The starting design was an antibody Fv directed at a CARD domain-containing protein from Atlantic cod (Gadus morhua), possibly just one domain of it. What is described here, structures and changes in binding alike, was computed rather than measured.

Target: LADLELRRVRCEFVKTVKISVIRGLLDDLLEQKVFSTEDKDSVMENERSRKDRARCLIDMVIGKGEKASRIMIASMKKKYYDLCSTLGLISSPAGVGELLP

Starting design: VH: QVQLVQSGAEVKETGESLNISCKVSGNTSGFRVISWVRQMPGNGLEWMGRIDTRDSSTNYRPSFQGHVTISADKSTSTAYLQWRSLKASDTAMYYCARIYVYRGEGGFILSIFDIWGQGTMVTVSS VL: EIVMTQSPLTLPVTPGAPASISCRSSQSLLFIDGFSFLDWYLQKPGQSPQLLIYLASNRVSGVPDRFSGSGSGTDFTLKISRVEAEDVGVYYCMQSLDGPDFGQGTRLEIK

Structure prediction before any mutation:
């Protein structure tokens, strides 16, 4: 569940994310229709600190559900690979479709 | 291996409360996300909601929000589905199912019901 | 919620004959990574459901190769090349893109 993956990495995301990444993610989430203009404005205008903006962003995405969370993770993997590596969102080498018994 | 063992069949009347259980046996490292699925008589499967047992966070299908409560006891590796006031339309088979989460190459996140309980039949009469 | 529609709802099949089950979704299940988040489950008589196929076309280990899944986006098909007696049951498609939604099921019967 992608929303549970975001919950797993939330604390480290808030600790480490730069404001430039927050702005880029907001643009991506708006383009992908996960956020409305009002959502983006809430993150940037209603919060003042980098950490509060990060909290607002990730908590809002988690609250929008699994598809929204998948989109955020996909955007991060595409554009912010080093951040994903730091957060532990990069998959281990393993075969697709091999399920544990 | 891992099994989900559900509590026994229930025969109840409308307005009564009910708590049914789903215990994980075997390797409990997989006791993380448990869903409940309803199957009304003669009908298909319907996802009701889930709980992440690590922090007790829940997510419900809107039609079940407020009607049922999903909870878990981490010390006994047991998940619960609870009604405060049963309706006749609650007559159904109820399954618990474990969600297994797999992160694969190519960036996908697979979430599937890999292990199911045996089911608990609940019959509610007026 | 994504509405999942299966057809047919009942499928009588002569032993050894092929079977084909359709599943359609009210929204595309194709994600930007190229995967379609559609899974197939089988509920045999008196049993709990079991996963057969995930991500449209991937068989779970132990599922016979006579089962195959195909499709993308909104239209998906489960095929059984030669139906055997053990294949009797109700087949459900399920979307896994945005929380789960099941189809209404297809009952496979031997005639």
């Amino acid at each position: 569940l992608a929303d549970l993956e975001l919950r797993r990495v939330r604390c480290e995301f808030v600790k480490t994310v730069k404001i430039s990444v927050i702005r880029g993610l907001l643009d991506d989430l708006l383009e992908q229709k996960v956020f409305s203009t009002e959502d983006k404005d809430s993150v940037m205008e209603n919060e003042r600190s980098r950490k509060d903006r990060a909290r607002c962003l990730i908590d809002m995405v988690i609250g929008k559900g699994e598809k929204a969370s998948r989109i955020m993770i996909a955007s991060m993997k595409k554009k912010y690979y080093d951040l994903c590596s730091t957060l532990g969102l990069i998959s281990s080498p393993a075969g697709v479709g091999e399920l544990l018994p | 291996q891992v099994q989900l063992v559900q509590s026994g069949a229930e025969v109840k009347e409308t307005g009564e409360s009910l708590n049914i259980s789903c215990k994980v046996s075997g390797n409990t490292s997989g006791f993380r996300v448990i869903s409940w699925v309803r199957q009304m008589p003669g009908n298909g499967l319907e996802w009701m909601g889930r709980i992440d047992t690590r922090d007790s966070s829940t997510n419900y299908r809107p039609s079940f929000q407020g009607h049922v409560t999903i909870s878990a006891d981490k010390s006994t590796s047991t998940a619960y589905l609870q009604w405060r006031s049963l309706k006749a339309s609650d007559t159904a088979m109820y399954y618990c199912a474990r969600i297994y989460v797999y992160r694969g190459e190519g960036g996908f996140i697979l979430s599937i019901f890999d292990i199911w309980g045996q089911g608990t039949m609940v019959t509610v009469s007026s | 919620e994504i509405v999942m529609t299966q057809s047919p709802l009942t499928l009588p099949v002569t032993p050894g004959a092929p079977a084909s089950i359709s599943c359609r979704s009210s929204q595309s299940l194709l994600f930007i990574d190229g995967f379609s988040f559609l899974d197939w489950y089988l509920q045999k008589p008196g049993q709990s459901p079991q996963l057969l196929i995930y991500l449209a076309s991937n068989r779970v280990s132990g599922v016979p190769d006579r089962f195959s899944g195909s499709g993308s986006g909104t239209d998906f098909t489960l095929k059984i090349s030669r139906v055997e007696a053990e294949d009797v049951g109700v087949y459900y498609c399920m979307q896994s893109l945005d929380g789960p939604d099941f189809g209404q099921g297809t009952r496979l019967e031997i005639k």

Binder residues carry the prefix H: or L: for the heavy or light chain, and target residues have none. Numbering is sequential along each chain, not an antibody scheme.

The heavy chain covered the beginning of the target. H:R50 and H:D55, in CDR-H2, formed salt bridges with D3 and R7, and H:R103, in CDR-H3, formed one with E5. H:I99 and H:S111 lay against L1, while H:I109 reached across A2, E5 and I73. The light chain faced the helical stretch from E66 to A74, with H-bonds from CDR-L3 and aromatic contacts from L:F31 and L:F37. Both chains met L99, in the target's C-terminal loop.

## Trial 1

With H:R50T/L:D98Y, predicted binding dropped sharply, and the parent, the best design so far, was kept. H:R50 had touched L1 and paired with D3, while L:D98 in CDR-L3 had H-bonded to the backbone of K67. The variant could not be placed reliably. Losing charges that complemented the target may explain this, though neither substitution was tested alone.

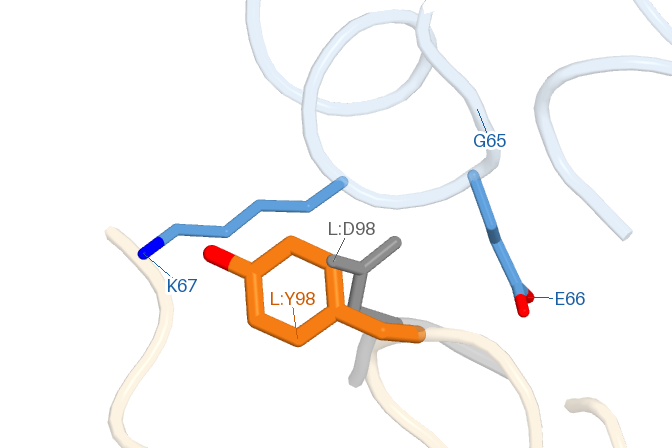
L:D98Y near G65, E66 and K67, with the variant laid onto the parent's pose, the old side chain in gray, the new in orange and target residues in blue. In every panel, a dashed line is a polar contact in that particular model; the description keeps to bonds found in a majority of the models.

## Trial 2

The predicted effect of H:G107F/H:I109L was neutral, so the parent stayed. In CDR-H3, phenylalanine only grazed K77, where glycine had made a backbone H-bond. Leucine kept the contacts with A2 and E5 and the backbone H-bond to R70, but lost I73. The added bulk apparently found little to grip.

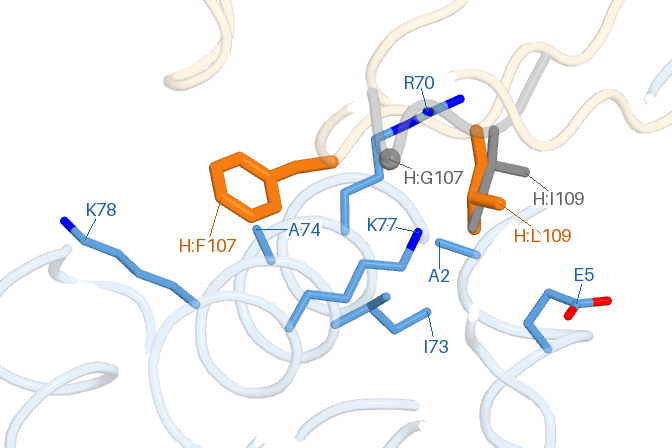
H:I109L and H:G107F beside A2, E5, R70, I73 and K77.

## Trial 3

H:Y100E/L:F31Y was predicted to be strongly unfavorable and was discarded. H:Y100 in CDR-H3 had rested on L99, and L:F31 in CDR-L1 on R70, I71 and A74. No dependable pose emerged. Both substitutions added polarity at largely hydrophobic contacts, a plausible cost that could not be assigned to either.

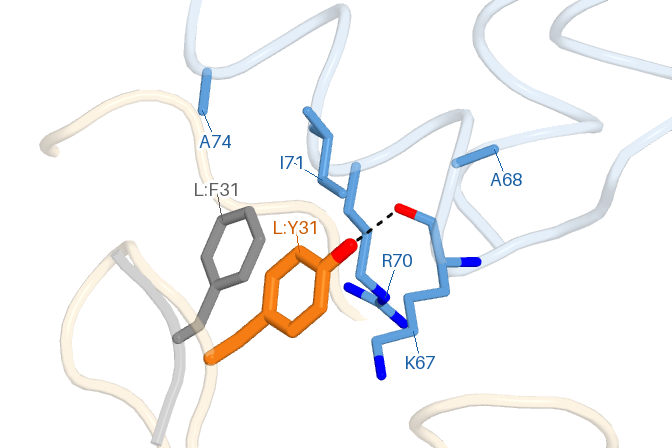
L:F31Y beside K67, R70, I71 and A74.

## Trial 4

With H:Y100L/L:I32T, the target was expected to be held about equally tightly, and the parent remained. Leucine preserved the contact with L99, while threonine in CDR-L1 only skimmed A74, which isoleucine had leaned on. Together with trial 3, this suggested that H:100 needed nonpolar surface more than a ring.

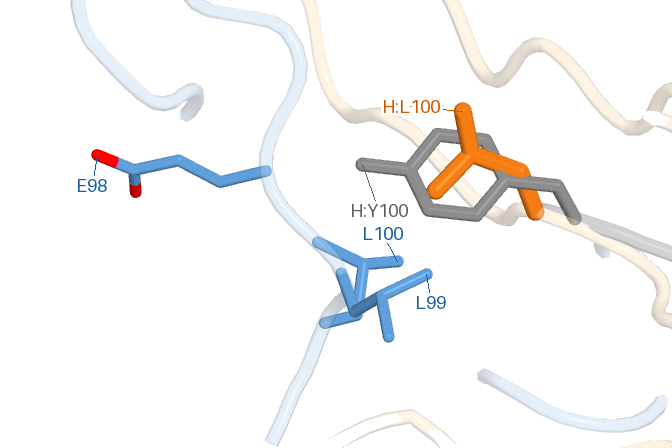
H:Y100L beside E98, L99 and L100.

## Trial 5

H:R103Y/H:I109L/H:S111D made modelled binding fall steeply and was rejected. No trustworthy pose was found. The substitutions removed the arginine that paired with E5 and put a charge where H:S111 had H-bonded to the backbone of L1. H:I109L had been tolerated in trial 2, which made the other two likelier causes.

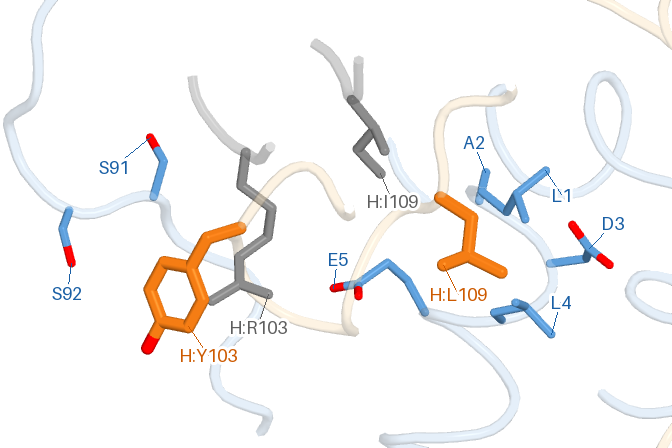
H:R103Y and H:I109L near L1, A2, E5 and S92, with the variant laid onto the parent's pose.

## Trial 6

The computed effect of H:E105R/H:I109F/H:S111I was highly detrimental, leaving the parent in place. H:E105 had no lasting target contact, but the other two CDR-H3 residues had fitted against L1, A2, E5 and I73. The variant's placement was too uncertain to separate the charge reversal from the changes in shape.

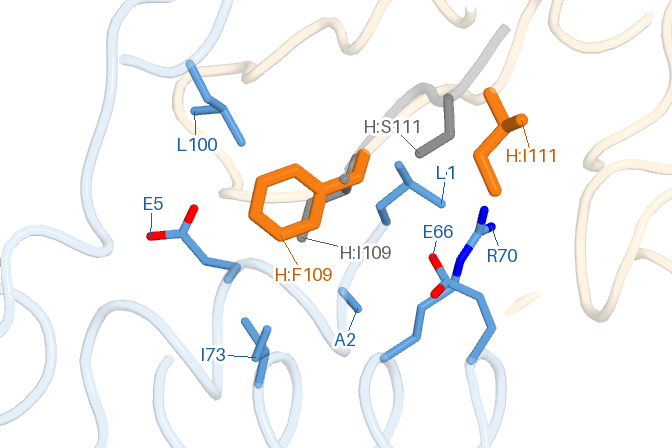
H:I109F and H:S111I among L1, A2, E5, E66, R70 and I73.

## Trial 7

H:S57Y/H:G107S proved favorable in the prediction and became the parent. Serine at H:57 in CDR-H2 had hardly reached R7, whereas tyrosine lay against both L4 and R7. An aromatic ring suits a leucine and the long side chain of an arginine. H:S107 settled against A74, and the backbone H-bond to K77 passed to H:G106. Either substitution could have contributed.

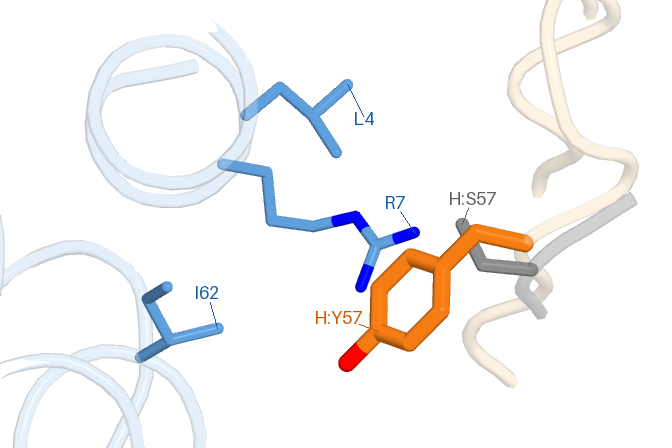
H:S57Y beside L4, R7 and I62.

## Trial 8

H:G30M/H:F108L was predicted to hold the target about as tightly as the parent and was not adopted. Neither position, in CDR-H1 and CDR-H3 respectively, made steady contact before or after. Elsewhere, H:R103 lost touch with L89 at no evident cost.

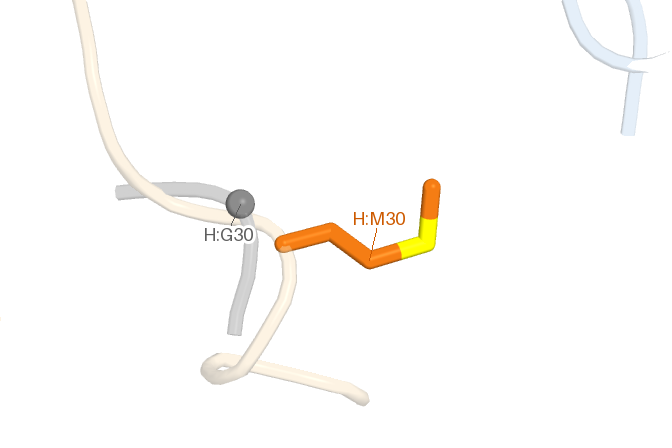
H:G30M, with no target residue near enough to be drawn.

## Trial 9

On trying H:G30M/H:R32Y/L:G99D, predicted binding rose, and all three were carried forward. H:M30 now reached P101. H:R32 had brushed L4 and E5, but tyrosine made no steady contact. L:D99 in CDR-L3 only skirted G65 and E66, giving up glycine's backbone H-bond to E66. H:V33 also left L4, and H:R103 left L89. With more contact lost than gained, these changes did not explain the improvement.

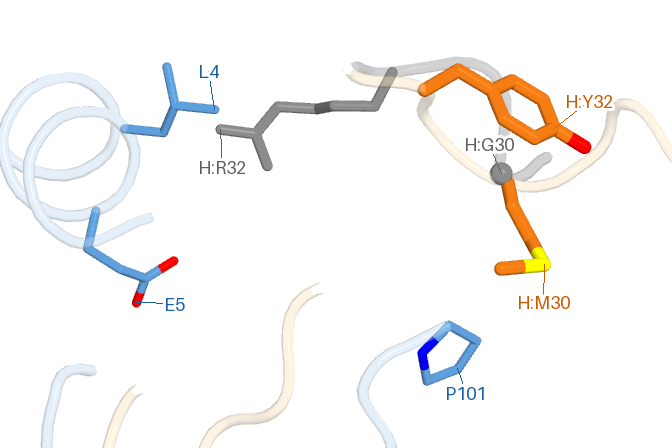
H:R32Y and H:G30M with L4, E5 and P101.

## Trial 10

The effect of H:I109Y/L:D99N on modelled binding was neutral, and the parent was retained. Tyrosine kept isoleucine's contacts with L1, A2, E5 and R70 and added I73, while asparagine stayed marginal at E66. The pose shifted: H:D52 gained L4, but H:Y100 lost L100 and P101, and H:S107 lost A74. Gains and losses may have cancelled.

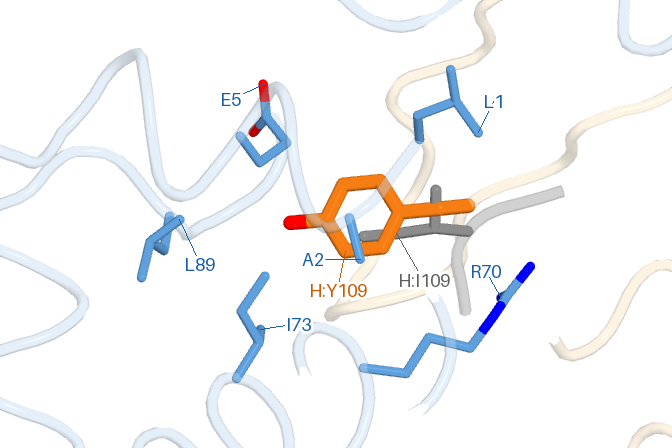
H:I109Y among L1, A2, E5, R70 and I73.

## Trial 11

H:Y57T/H:R103N was unfavorable for predicted binding and was dropped. Threonine still touched R7 but no longer L4. Asparagine replaced arginine's salt bridge to E5 with H-bonds to E5, K77 and the backbones of L89 and S92. The pose moved, and H:Y100 came away from L100 and P101. The new H-bonds apparently did not repay the loss of the ring, the charge or both.

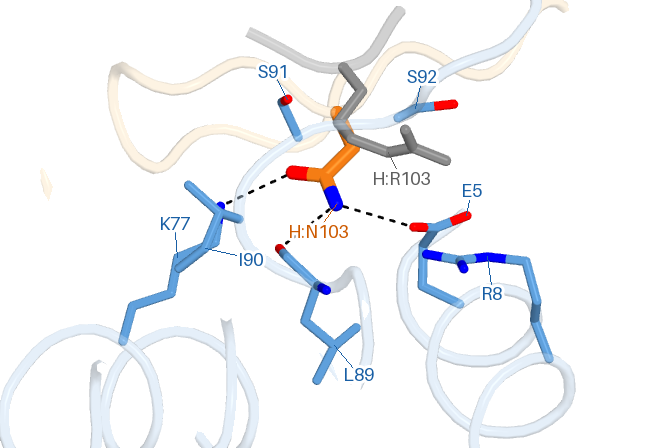
H:R103N among E5, K77, L89, S91 and S92.

## Trial 12

With H:M30G/H:R103K, the expected hold on the target was about unchanged, so the parent stood. Glycine gave up P101 and merely brushed V96, and H:Y100 again lost L100 and P101. Lysine lacked arginine's H-bond to S92 but kept the E5 salt bridge, still close to the like-charged R8. Either positive side chain seemed to serve, and the methionine looked dispensable.

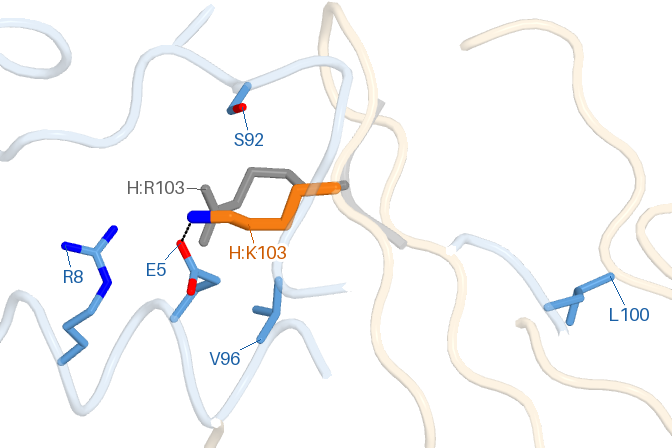
H:R103K near E5, R8 and S92.

## Trial 13

H:I109V/H:L110F/L:D98R sent predicted binding far down and was discarded. The model found no convincing pose. Valine shortened a central CDR-H3 side chain, and H:L110 had made no steady contact. L:D98 had H-bonded to the backbones of E66 and K67, so arginine there may have been repelled by K67. As in trial 1, losing this aspartate accompanied a large drop, without being isolated as its cause.

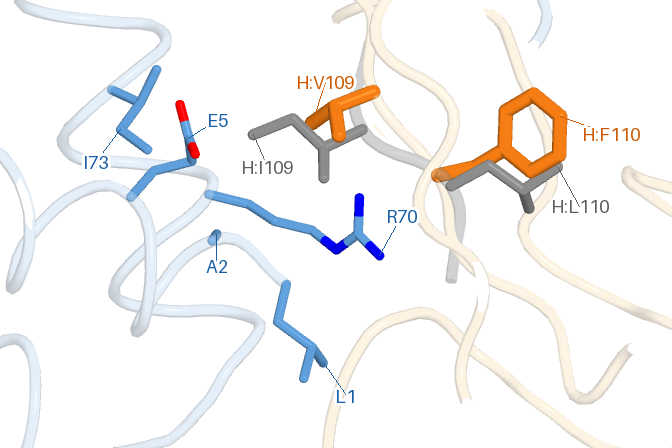
H:I109V and H:L110F near L1, A2, E5, R70 and I73, with the variant laid onto the parent's pose.

## Trial 14

The predicted effect of H:F108L/H:I109Y was favorable, making this the new parent. H:108 remained out of steady contact, while H:Y109 again added I73 to isoleucine's contacts. H:D52 gained a salt bridge to R7, H:Y57 traded L4 for I62, and H:Y100 exchanged its P101 contact for an H-bond to the backbone of E98. H:S107 left A74.

Each substitution had appeared in a neutral trial with a different partner. Leucine may have helped the loop accommodate the tyrosine, but neither could be credited alone.

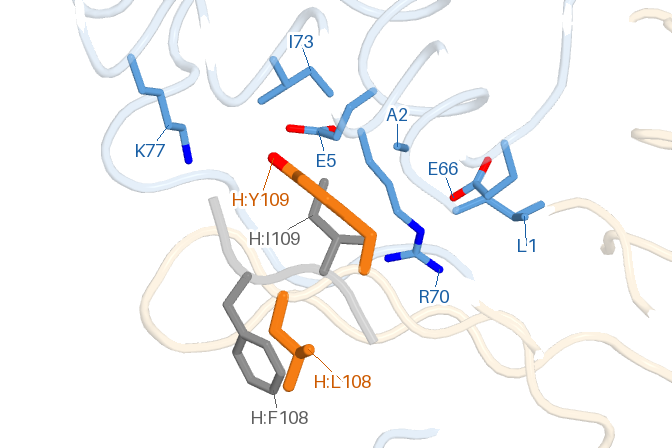
H:I109Y and H:F108L with L1, A2, E5, R70, I73 and K77.

## Trial 15

L:F37I/L:Y54W came out unfavorable in the model and was not kept. Phenylalanine in CDR-L1 had lain against R70, which isoleucine scarcely reached. In the framework, tryptophan lost tyrosine's contact with L100. L:Q27 gained an H-bond to K67, but the H:D52 salt bridge disappeared. Both original rings apparently fitted their sites better than the replacements.

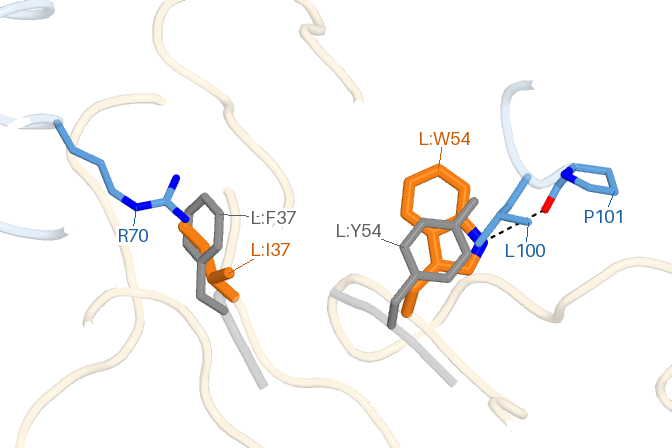
L:Y54W and L:F37I with R70, L100 and P101.

## Trial 16

With H:R98Y/L:L97F, the target was expected to be held far more weakly, and the parent stayed. H:R98, at the base of CDR-H3, had only grazed E98, and tyrosine made no steady contact. L:F97 in CDR-L3 kept leucine's contact with K67 and backbone H-bond to R70. H:V33 lost L1 and H:D52 lost R7, but such modest changes did not account for so large a drop.

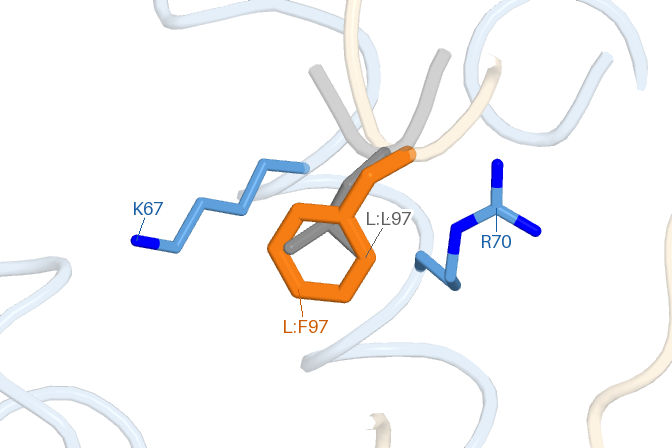
L:L97F beside K67 and R70.

## Trial 17

Trying H:F31G/H:I99L/H:S111R lowered computed binding greatly, so it was rejected. Glycine in CDR-H1 lost phenylalanine's faint contacts with L4 and V96, while H:L99 kept isoleucine's contact with L1. H:R111 still touched L1 and formed a salt bridge with E66, but also came close to R70. Repulsion there may have offset the new pairing, though the other substitutions could also have been responsible.

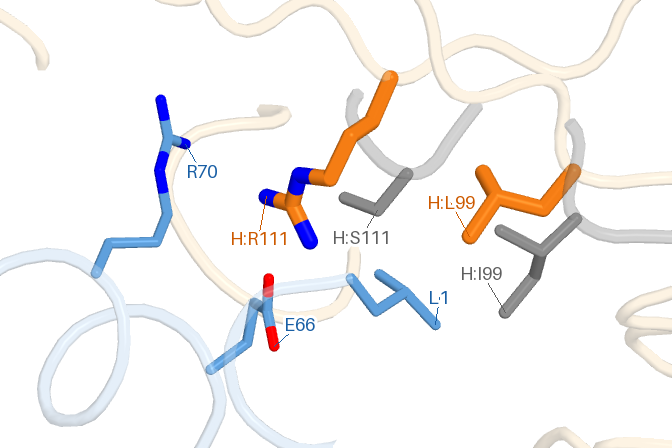
H:S111R and H:I99L beside L1, E66 and R70.

## Trial 18

The effect of H:S111Y/L:I32L on predicted binding was favorable, and both were adopted. Serine had touched only L1, whereas tyrosine spanned L1 and E66 without bringing a charge near R70. L:L32 loosened isoleucine's contact with A74 and just brushed Q32. H:D52 and H:Y57 moved onto L4, while the R7 salt bridge of H:D52, the I62 contact of H:Y57 and the L1 contact of H:V33 were lost. The broader reach of H:Y111 was the likelier source of the gain, although it was not tested alone.

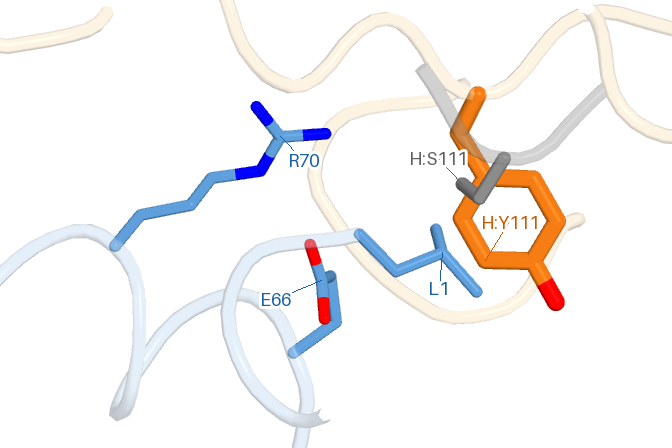
H:S111Y beside L1, E66 and R70.

## The final design

Trial 18 gave the best design overall, with a confidently modelled interface and far better predicted binding than the start. It carried H:G30M/H:R32Y/H:S57Y/H:G107S/H:F108L/H:I109Y/H:S111Y/L:I32L/L:G99D.

Final design: VH: QVQLVQSGAEVKETGESLNISCKVSGNTSMFYVISWVRQMPGNGLEWMGRIDTRDSYTNYRPSFQGHVTISADKSTSTAYLQWRSLKASDTAMYYCARIYVYRGEGSLYLYIFDIWGQGTMVTVSS VL: EIVMTQSPLTLPVTPGAPASISCRSSQSLLFLDGFSFLDWYLQKPGQSPQLLIYLASNRVSGVPDRFSGSGSGTDFTLKISRVEAEDVGVYYCMQSLDDPDFGQGTRLEIK

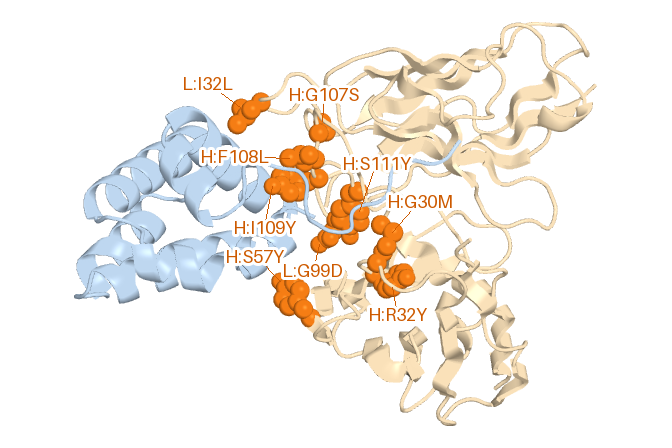
The whole final complex, with the target in pale blue, the binder in pale orange and side chains that differ from the start as orange spheres.

## What the target wants from a binder

The predictions favored broad, uncharged side chains around the beginning of the target: tyrosine at H:57 against L4 and R7, at H:109 across L1, A2, E5 and I73, and at H:111 between L1 and E66. Each arrived with other substitutions, so the evidence supported combinations. Around them, H:R50 and H:D55 supplied complementary charges for D3 and R7, and H:I99 a hydrophobic contact with L1. Arginine or lysine suited H:103, although the E5 salt bridge was absent from the final model.

Along the helix bearing R70, the favored designs kept phenylalanine at L:31 and L:37, leucine at L:97, aspartate at L:98 beside K67, and backbone H-bonds to R70. In the C-terminal loop, L99 was best met by nonpolar surface, from tyrosine or leucine at H:100 and tyrosine at L:54.

The predictions disfavored combinations that put a charge at H:100 or H:111, shrank H:Y57 or L:F37, or replaced H:R50, H:R98 or L:D98. New H-bonds or salt bridges alone did not ensure better predicted binding.